A minibinder against protoporphyrinogen IX dehydrogenase

The surface covered on protoporphyrinogen IX dehydrogenase [quinone], from Pseudomonadota, had three parts: a helix rich in aromatic and aliphatic side chains, a loop bearing tyrosine and arginine, and a patch of lysines. A 72-residue minibinder lay across them. Every structure and outcome described here came from computation, and no binding was measured.

Target sequence: MAQKILFLYSTVDGHTRKICERLRQVIEREGHRVTVLSLEENPCVDLEAFDKIVIGASIRYGKYRPQVIQFINANARTLQRKPSAFFSVNVVARKPGKNGPQTNPYVRKMLKQISWRPARLAVFAGKIDYPRYGFWDRAIIRFIMWLTQGPTDPKTVVEFTDWQQVEAFGRVVSAM

Starting binder sequence: DDDDEEAVEEVVDLVDEYNFEPGPDGDLDFMLKFLKKIIRKIRRLYRQGKRNKRLDKILKIAEALYKAIKAA

Co-folded model of the target and the binder:
């Protein structure tokens, strides 16, 4: 039976949107209809109109943007009642020991701030795109990457995302 | 050397908990807080007797970045 699935995302560099679009492709091949909206645009959306709700968010400066947390808490009853999922996008998830919901520090921190307990949680690795960074952000990230044995060349653009993992999550959302 | 690697890994874990993903607009106050946490962590490791050359280099870079950002 075809279902209506809402994806709400918050992104810093556009990568979370890219993940949402790949998830849309997988889910629509399963016969469902996906709507993708950005939380940064303060969408006027009726959550009750959808069968499933997925929230995806990237991290900036160690935190999810406040509008992500505020939206979740304002809608926690509806999110908890409906089939729902959350995914985090962050560069730390490139590390095998920190690429799951139980081991990624930002998912743990988020769960302490909200009353919603998503039925499904995922963590996806993001990307590095040094040419897009401001001067001081680039310097700090180069320091962090140097410390953690990652890419330091200031021309580096690299996606750490495991797209098979993303597609598998799309199938989980379809079946939940 | 194993002890040295363990001490450096404590700093790496702190950095990972902070996941400093940037945007085009920098938050200099956040950058200073982040660097200060690294500096304080390394100084705590020194008080525990865990000093090594890698921590010295990490501390030197963090302090240099802190001073440069504060001057901006």
């Amino acid at each position: 039976m075809a279902q209506k699935i809402l994806f709400l995302y918050s992104t810093v560099d556009g990568h979370t949107r890219k993940i949402c679009e790949r998830l849309r492709q997988v889910i629509e091949r399963e016969g469902h209809r996906v709507t993708v909206l950005s939380l940064e645009e303060n969408p006027c959306v009726d959550l009750e109109a959808f069968d499933k709700i997925v929230i995806g968010a990237s991290i900036r400066y160690g935190k999810y943007r406040p509008q992500v947390i505020q939206f979740i808490n304002a809608n926690a009853r509806t999110l908890q009642r409906k089939p729902s999922a959350f995914f985090s996008v962050n560069v730390v998830a490139r590390k095998p020991g920190k690429n799951g919901p139980q081991t990624n520090p930002y998912v743990r921190k988020m769960l302490k701030q909200i009353s919603w307990r998503p039925a499904r949680l995922a963590v996806f690795a993001g990307k590095i795109d040094y040419p897009r960074y401001g001067f001081w952000d680039r310097a700090i990230i180069r320091f962090i990457m140097w410390l953690t044995q990652g890419p330091t060349d200031p021309k580096t653009v690299v996606e750490f995302t495991d797209w098979q993992q993303v597609e598998a999550f799309g199938r989980v959302v379809s079946a939940m | 050397d194993d002890d040295d690697e363990e001490a450096v890994e404590e700093v790496v874990d702190l950095v990972d908990e902070y996941n400093f993903e940037p945007g085009p607009d920098g938050d200099l106050d956040f950058m200073l807080k982040f660097l200060k946490k690294i500096i304080r962590k390394i100084r705590r490791l020194y008080r525990q007797g865990k000093r090594n050359k890698r921590l010295d280099k990490i501390l030197k870079i963090a302090e240099a970045l802190y001073k440069a950002i504060k001057a901006a």

The binder's first helix faced the target's Lys95, Lys98, Tyr106 and Lys109, and the following loop ran alongside the target's Tyr61 and Gly62. Its second and third helices covered the target's hydrophobic helix, from Trp136 to Thr148. Each variant was made from the best design so far and compared with it.

The first variant changed binder aspartate 27 to tryptophan and methionine 31 to isoleucine. The aspartate had rested on the target's Tyr61 with a backbone hydrogen bond, and the methionine on its Trp136, Asp137 and Ile140. The predicted effect was negative. Tryptophan kept the packing without the hydrogen bond, and isoleucine no longer reached Asp137; either loss may have mattered.

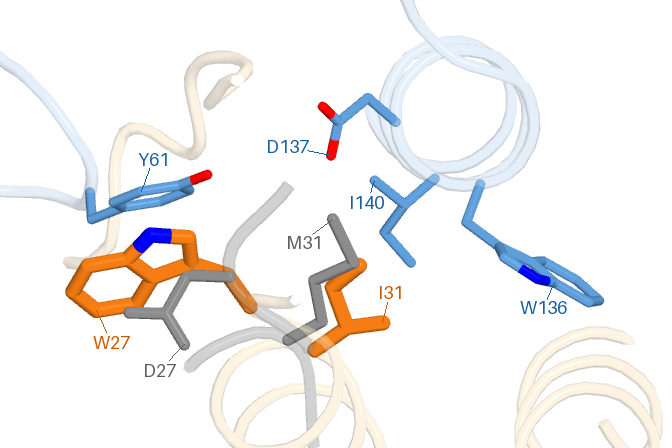
Methionine 31 to isoleucine and aspartate 27 to tryptophan near target Tyr61, Trp136, Asp137 and Ile140, with old side chains gray, new ones orange and target residues blue. Each close-up shows one of several predicted models, with close polar atoms joined by dashes; some don't hold up in repeat predictions, and the text doesn't count them.

Next came binder phenylalanine 20 to methionine and isoleucine 61 to valine. The ring had touched the target's Tyr61, Ile140, Ile141 and Ile144, and the isoleucine its Phe143 and Trp146. The variant ranked about the same. Methionine let go of Ile141 and Ile144, while valine kept both aromatic partners, suggesting that somewhat smaller hydrophobic groups sufficed.

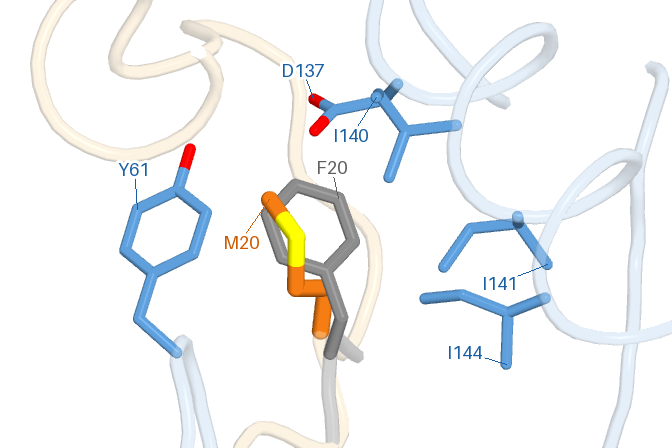
Phenylalanine 20 to methionine, with target Tyr61, Ile140, Ile141 and Ile144.

Binder methionine 31 to tyrosine was paired with lysine 57 to arginine. The methionine had lain against the target's Trp136, Asp137 and Ile140, the lysine against Trp146. The predicted effect was neutral. Both replacements preserved this packing, and tyrosine added a hydrogen bond to Asp137, perhaps worth little where water could compete.

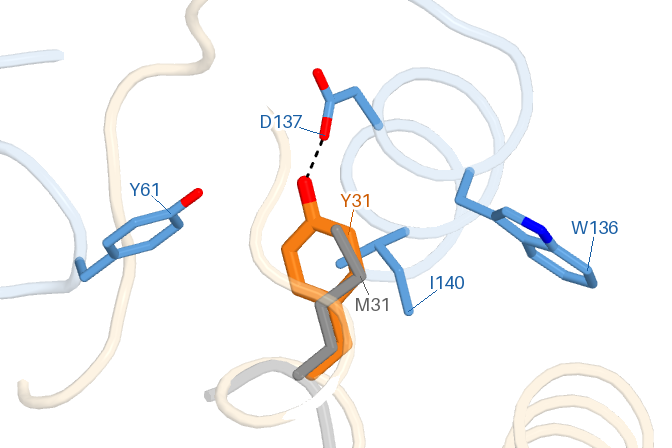
Methionine 31 to tyrosine, with target Trp136, Asp137 and Ile140.

Another variant took binder methionine 31 to asparagine and alanine 68 to tyrosine, both at positions touching the target's Trp136. The ranking held level. Asparagine left Trp136 but stayed on Ile140 and hydrogen-bonded to Asp137, while tyrosine lay against Trp136. Position 31 apparently tolerated polarity at this border between charged and oily surface.

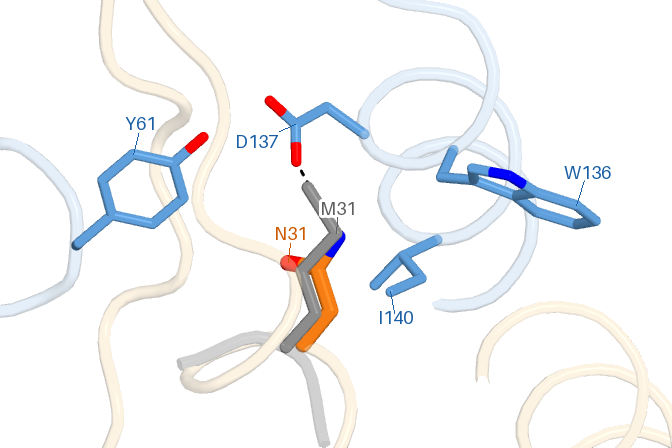
Asparagine in place of methionine 31, near target Trp136, Asp137 and Ile140.

Binder phenylalanine 30, against the target's Tyr61, went to tryptophan, and alanine 62, against its Phe143, to isoleucine. The result was a comparable predicted binder. The larger side chains met the same partners, so the added bulk seemed to find little new surface.

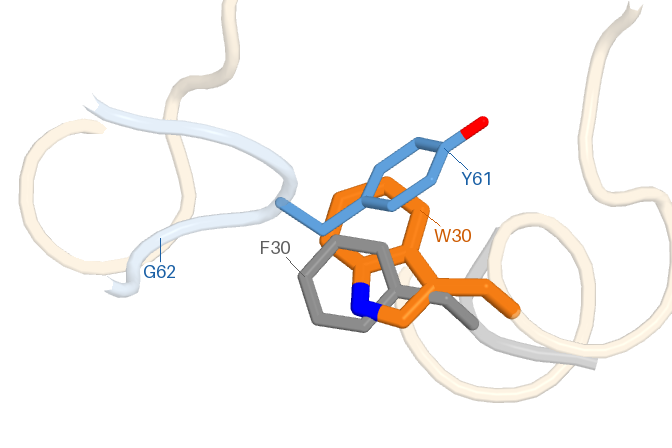
Phenylalanine 30 to tryptophan, beside target Tyr61 and Gly62.

The following edits were binder isoleucine 38 to glutamate and isoleucine 61 to tyrosine. The former had only grazed the target's Phe143, while the latter sat against Phe143 and Trp146. This variant ranked worse. Glutamate made no lasting target contact, and tyrosine retained both partners. A charge near hydrophobic surface or crowding by the new ring could have been responsible.

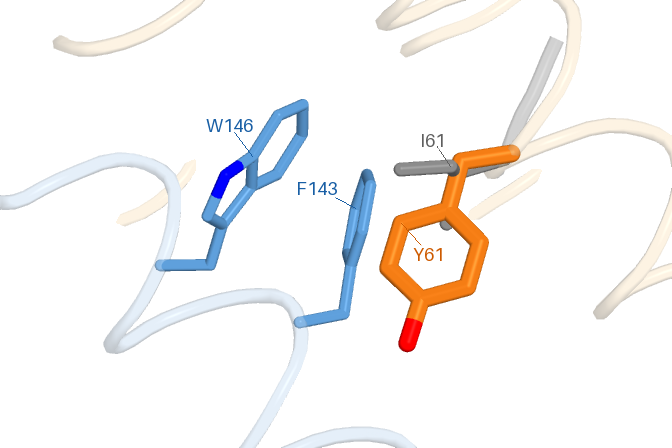
Isoleucine 61 to tyrosine, with target Phe143 and Trp146.

Binder asparagine 19 to valine accompanied methionine 31 to tyrosine. The asparagine had touched the target's Val92 and Tyr106, with backbone hydrogen bonds to Gly62 and Tyr106; the methionine had met Trp136, Asp137 and Ile140. The ranking was essentially unchanged. Valine settled against Val91 and Val92 but lost the Gly62 bond, and tyrosine again bonded to Asp137. Gains and losses may have balanced.

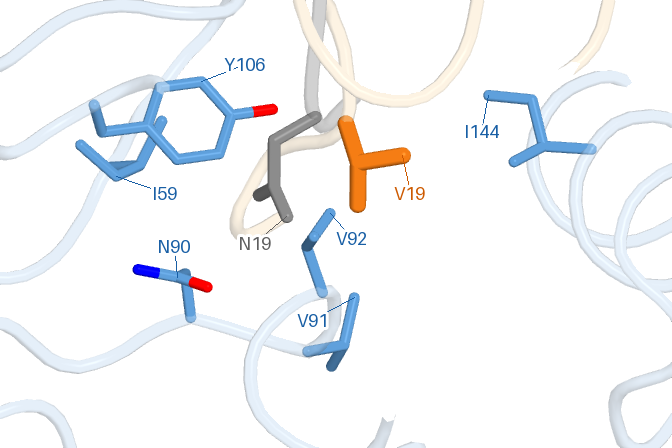
Asparagine 19 to valine, with target Val91, Val92 and Tyr106.

In the binder's first helix, aspartate 13 went to glutamate and glutamate 17 to glutamine. The aspartate had formed a salt bridge with the target's Lys98, and the glutamate backbone hydrogen bonds with Tyr106 and Lys109. The predicted effect was negligible. The bridge survived, while glutamine only brushed its neighbours, so those bonds appeared dispensable here.

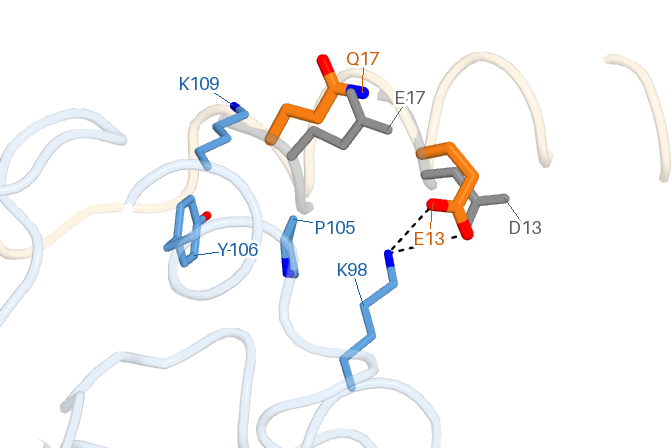
Glutamate 17 to glutamine and aspartate 13 to glutamate, near target Lys98, Tyr106 and Lys109.

Binder phenylalanine 30 to tyrosine and lysine 57 to histidine altered the side chains lying on the target's Tyr61 and Trp146, respectively. The design ranked much as before. Both contacts persisted, and the new hydroxyl bonded to the backbone of Tyr61, possibly just replacing a bond to water.

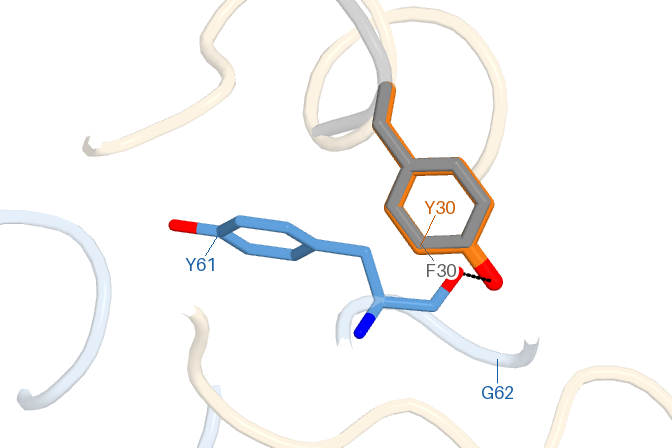
Phenylalanine 30 to tyrosine, next to target Tyr61 and Gly62.

Binder alanine 62 to glutamate and leucine 65 to phenylalanine changed neighbours that both touched the target's Phe143. The variant was a poorer predicted binder. Glutamate remained against Phe143, and phenylalanine spread onto Trp136, Ala139 and Ile140, while binder Ile58 lost Phe143. Since isoleucine had been tolerated at position 62, a charge on the aromatic ring was a plausible cost, though the bulk at 65 could also have interfered.

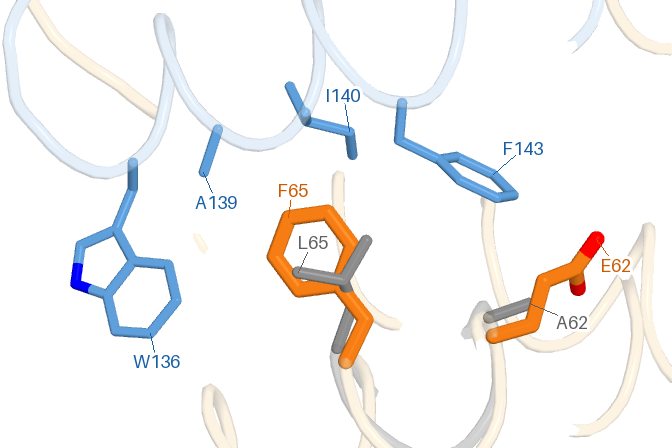
Leucine 65 to phenylalanine and alanine 62 to glutamate, with target Trp136, Ala139, Ile140 and Phe143.

Binder asparagine 19 to valine was then combined with phenylalanine 30 to tyrosine, at positions contacting the target's Gly62, Val92 and Tyr106, and its Tyr61, respectively. The predicted effect was neutral. This time valine preserved all the asparagine's contacts, and tyrosine again bonded to the Tyr61 backbone. The amide side chain at 19 seemed unnecessary.

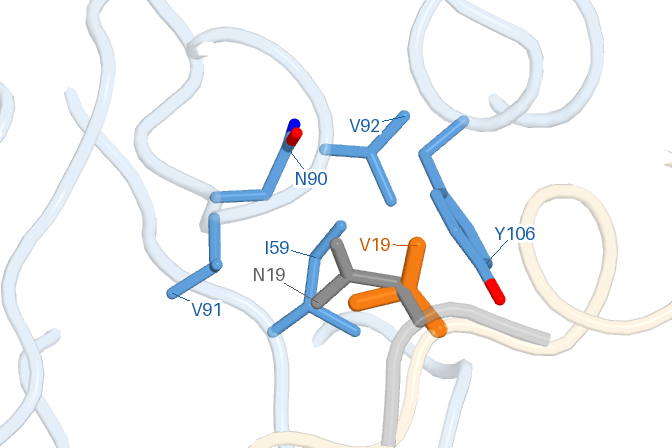
Valine replacing asparagine 19, among target Val91, Val92 and Tyr106.

In the binder's loop, glutamate 21 went to aspartate and aspartate 27 to asparagine. The glutamate had touched the target's Asn90 and Val91 and bonded to the backbones of Tyr61 and Val91; the aspartate had met Tyr61. The variant ranked level with the best design so far. The shorter acid shifted to Ile59, losing Tyr61 but keeping the Val91 bond. Asparagine reproduced the old contacts, implying that position 27 needed no charge.

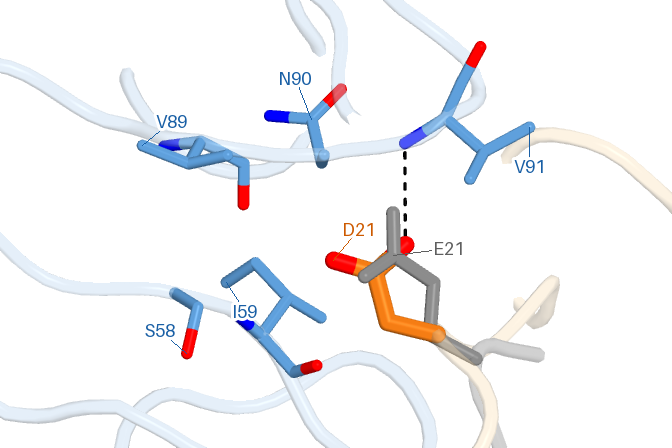
Glutamate 21 to aspartate, with target Ile59, Asn90 and Val91.

Binder aspartate 16 to glutamate came with phenylalanine 34 to histidine. The aspartate had touched the target's Val92 and bridged to Lys95 and Lys98, and the phenylalanine had covered Ile140 and Ile144. The predicted effect was negative. Glutamate left Val92 but kept the bridges and added one to Arg94, whereas histidine made no stable target contact. Uncovering the isoleucines was the likelier cost, although neither edit was tested alone.

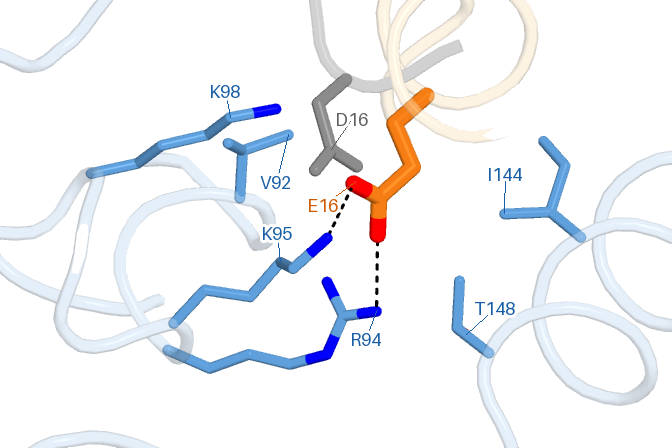
Aspartate 16 to glutamate, with target Val92, Arg94, Lys95 and Lys98.

Binder glutamate 17 to tyrosine was tried with proline 22 to methionine. The glutamate had made backbone hydrogen bonds with the target's Tyr106 and Lys109, and the proline had nestled against Tyr133, Asp137 and Ile141. The variant ranked worse. Tyrosine traded the Lys109 bond for packing, and methionine kept the proline's partners. The contacts explained little, but losing proline may have loosened the loop.

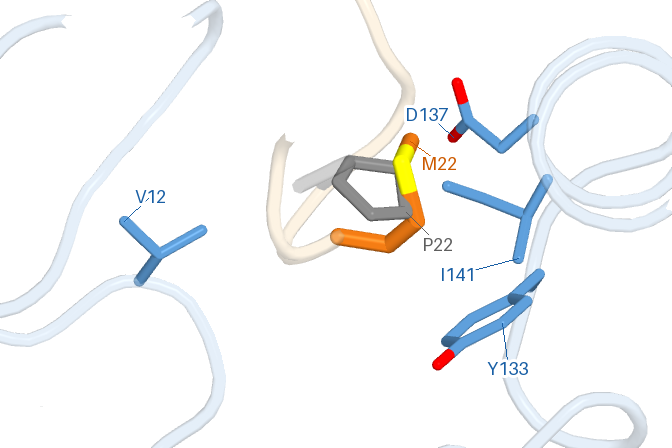
Proline 22 to methionine, with target Tyr133, Asp137 and Ile141.

Binder glutamate 21 to aspartate was next joined by leucine 35 to tryptophan. The glutamate had engaged the target's Tyr61, Asn90 and Val91, and the leucine Phe143. A poorer predicted binder resulted. Aspartate moved toward Ile59 and Arg60, tryptophan reached Ile140 as well as Phe143, and binder Phe20 lost Ile144. Because aspartate 21 had been tolerated earlier, suspicion fell on the bulky tryptophan.

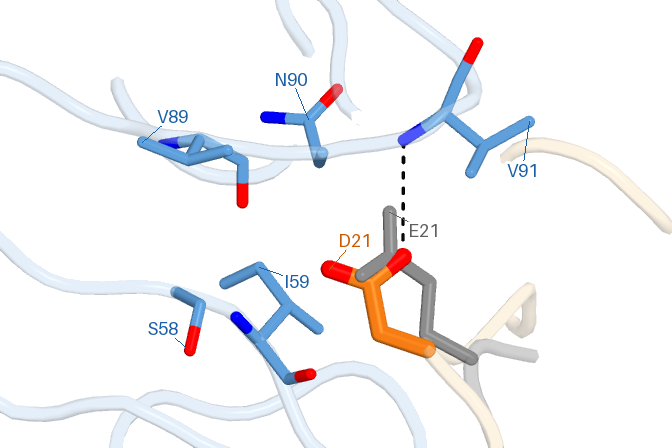
Aspartate replacing glutamate 21, near target Ile59, Asn90 and Val91.

Binder glutamate 17 to aspartate and tyrosine 18 to glutamate altered the end of the first helix. Both old residues had made backbone hydrogen bonds with the target's Tyr106, the glutamate also with Lys109 and the tyrosine with Gly62. The predicted effect was positive, and this variant became the best design so far. Position 18 lost its Gly62 bond, the other bonds remained, and binder Glu21 gained a salt bridge to the target's Arg60. Extra negative charge may have suited these basic surroundings, but the edits could not be credited separately.

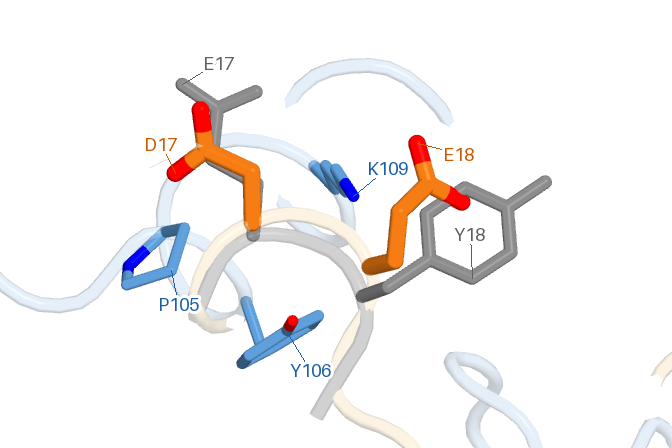
Glutamate 17 to aspartate and tyrosine 18 to glutamate, with target Pro105, Tyr106 and Lys109.

On that background, binder asparagine 19 went to glycine and isoleucine 58 to threonine. The asparagine had touched the target's Ile59 and Tyr106, with backbone bonds to Gly62 and Tyr106; the isoleucine had met Phe143, Trp146 and Leu147. The variant ranked better, and both edits were kept. Glycine retained only the Gly62 bond, threonine gave up Trp146, and the bridge to Arg60 disappeared as binder Pro24 came against that arginine. These contacts did not explain the gain, though glycine's flexibility may have eased the turn into the loop.

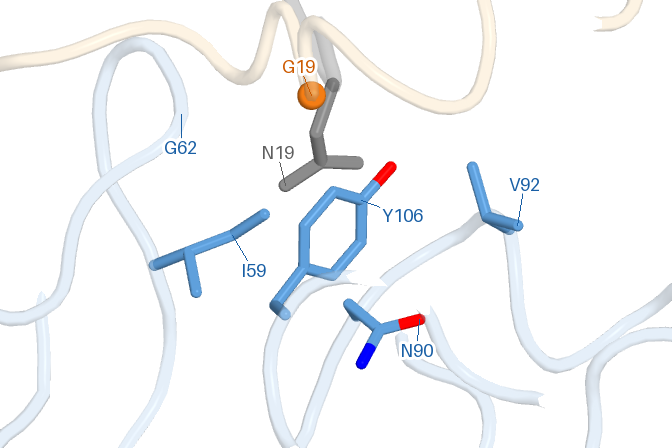
Asparagine 19 to glycine, with target Ile59, Gly62, Val92 and Tyr106.

This design was the best overall, a better predicted binder than the start, with a confidently modelled interface. It carried Asp17, Glu18, Gly19 and Thr58.

Final binder sequence: DDDDEEAVEEVVDLVDDEGFEPGPDGDLDFMLKFLKKIIRKIRRLYRQGKRNKRLDKTLKIAEALYKAIKAA

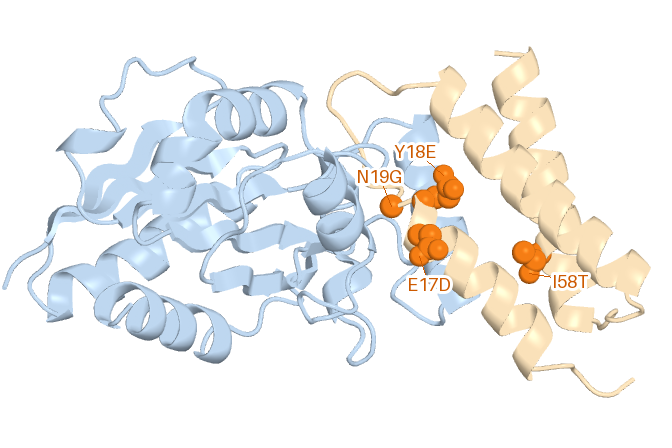
The final complex, with the target pale blue, the binder pale orange and side chains differing from the start as orange spheres.

The predictions favored hydrophobic cover for the target's helix, supplied by binder Phe20 and Phe34 on Ile140 and Ile144, and by Leu35, Ile61, Ala62 and Leu65 around Phe143. They favored acids at binder positions 13 and 16, facing the target's Lys95 and Lys98, and the acidic pair at 17 and 18. The best loop combined binder Gly19, Glu21 and Pro22, with backbone hydrogen bonds to the target's Tyr61 and Gly62, and came with threonine at 58. Binder position 30 accepted each aromatic tried, and 31 tolerated side chains that still reached the target's Asp137.

Every edit came in a pair, so the warnings remained provisional. The predictions disfavored variants with acids at binder positions 38 or 62, large rings at 27, 35, 61 or 65, histidine at 34, or loss of Pro22. Additional contacts alone did not reliably improve a design's ranking.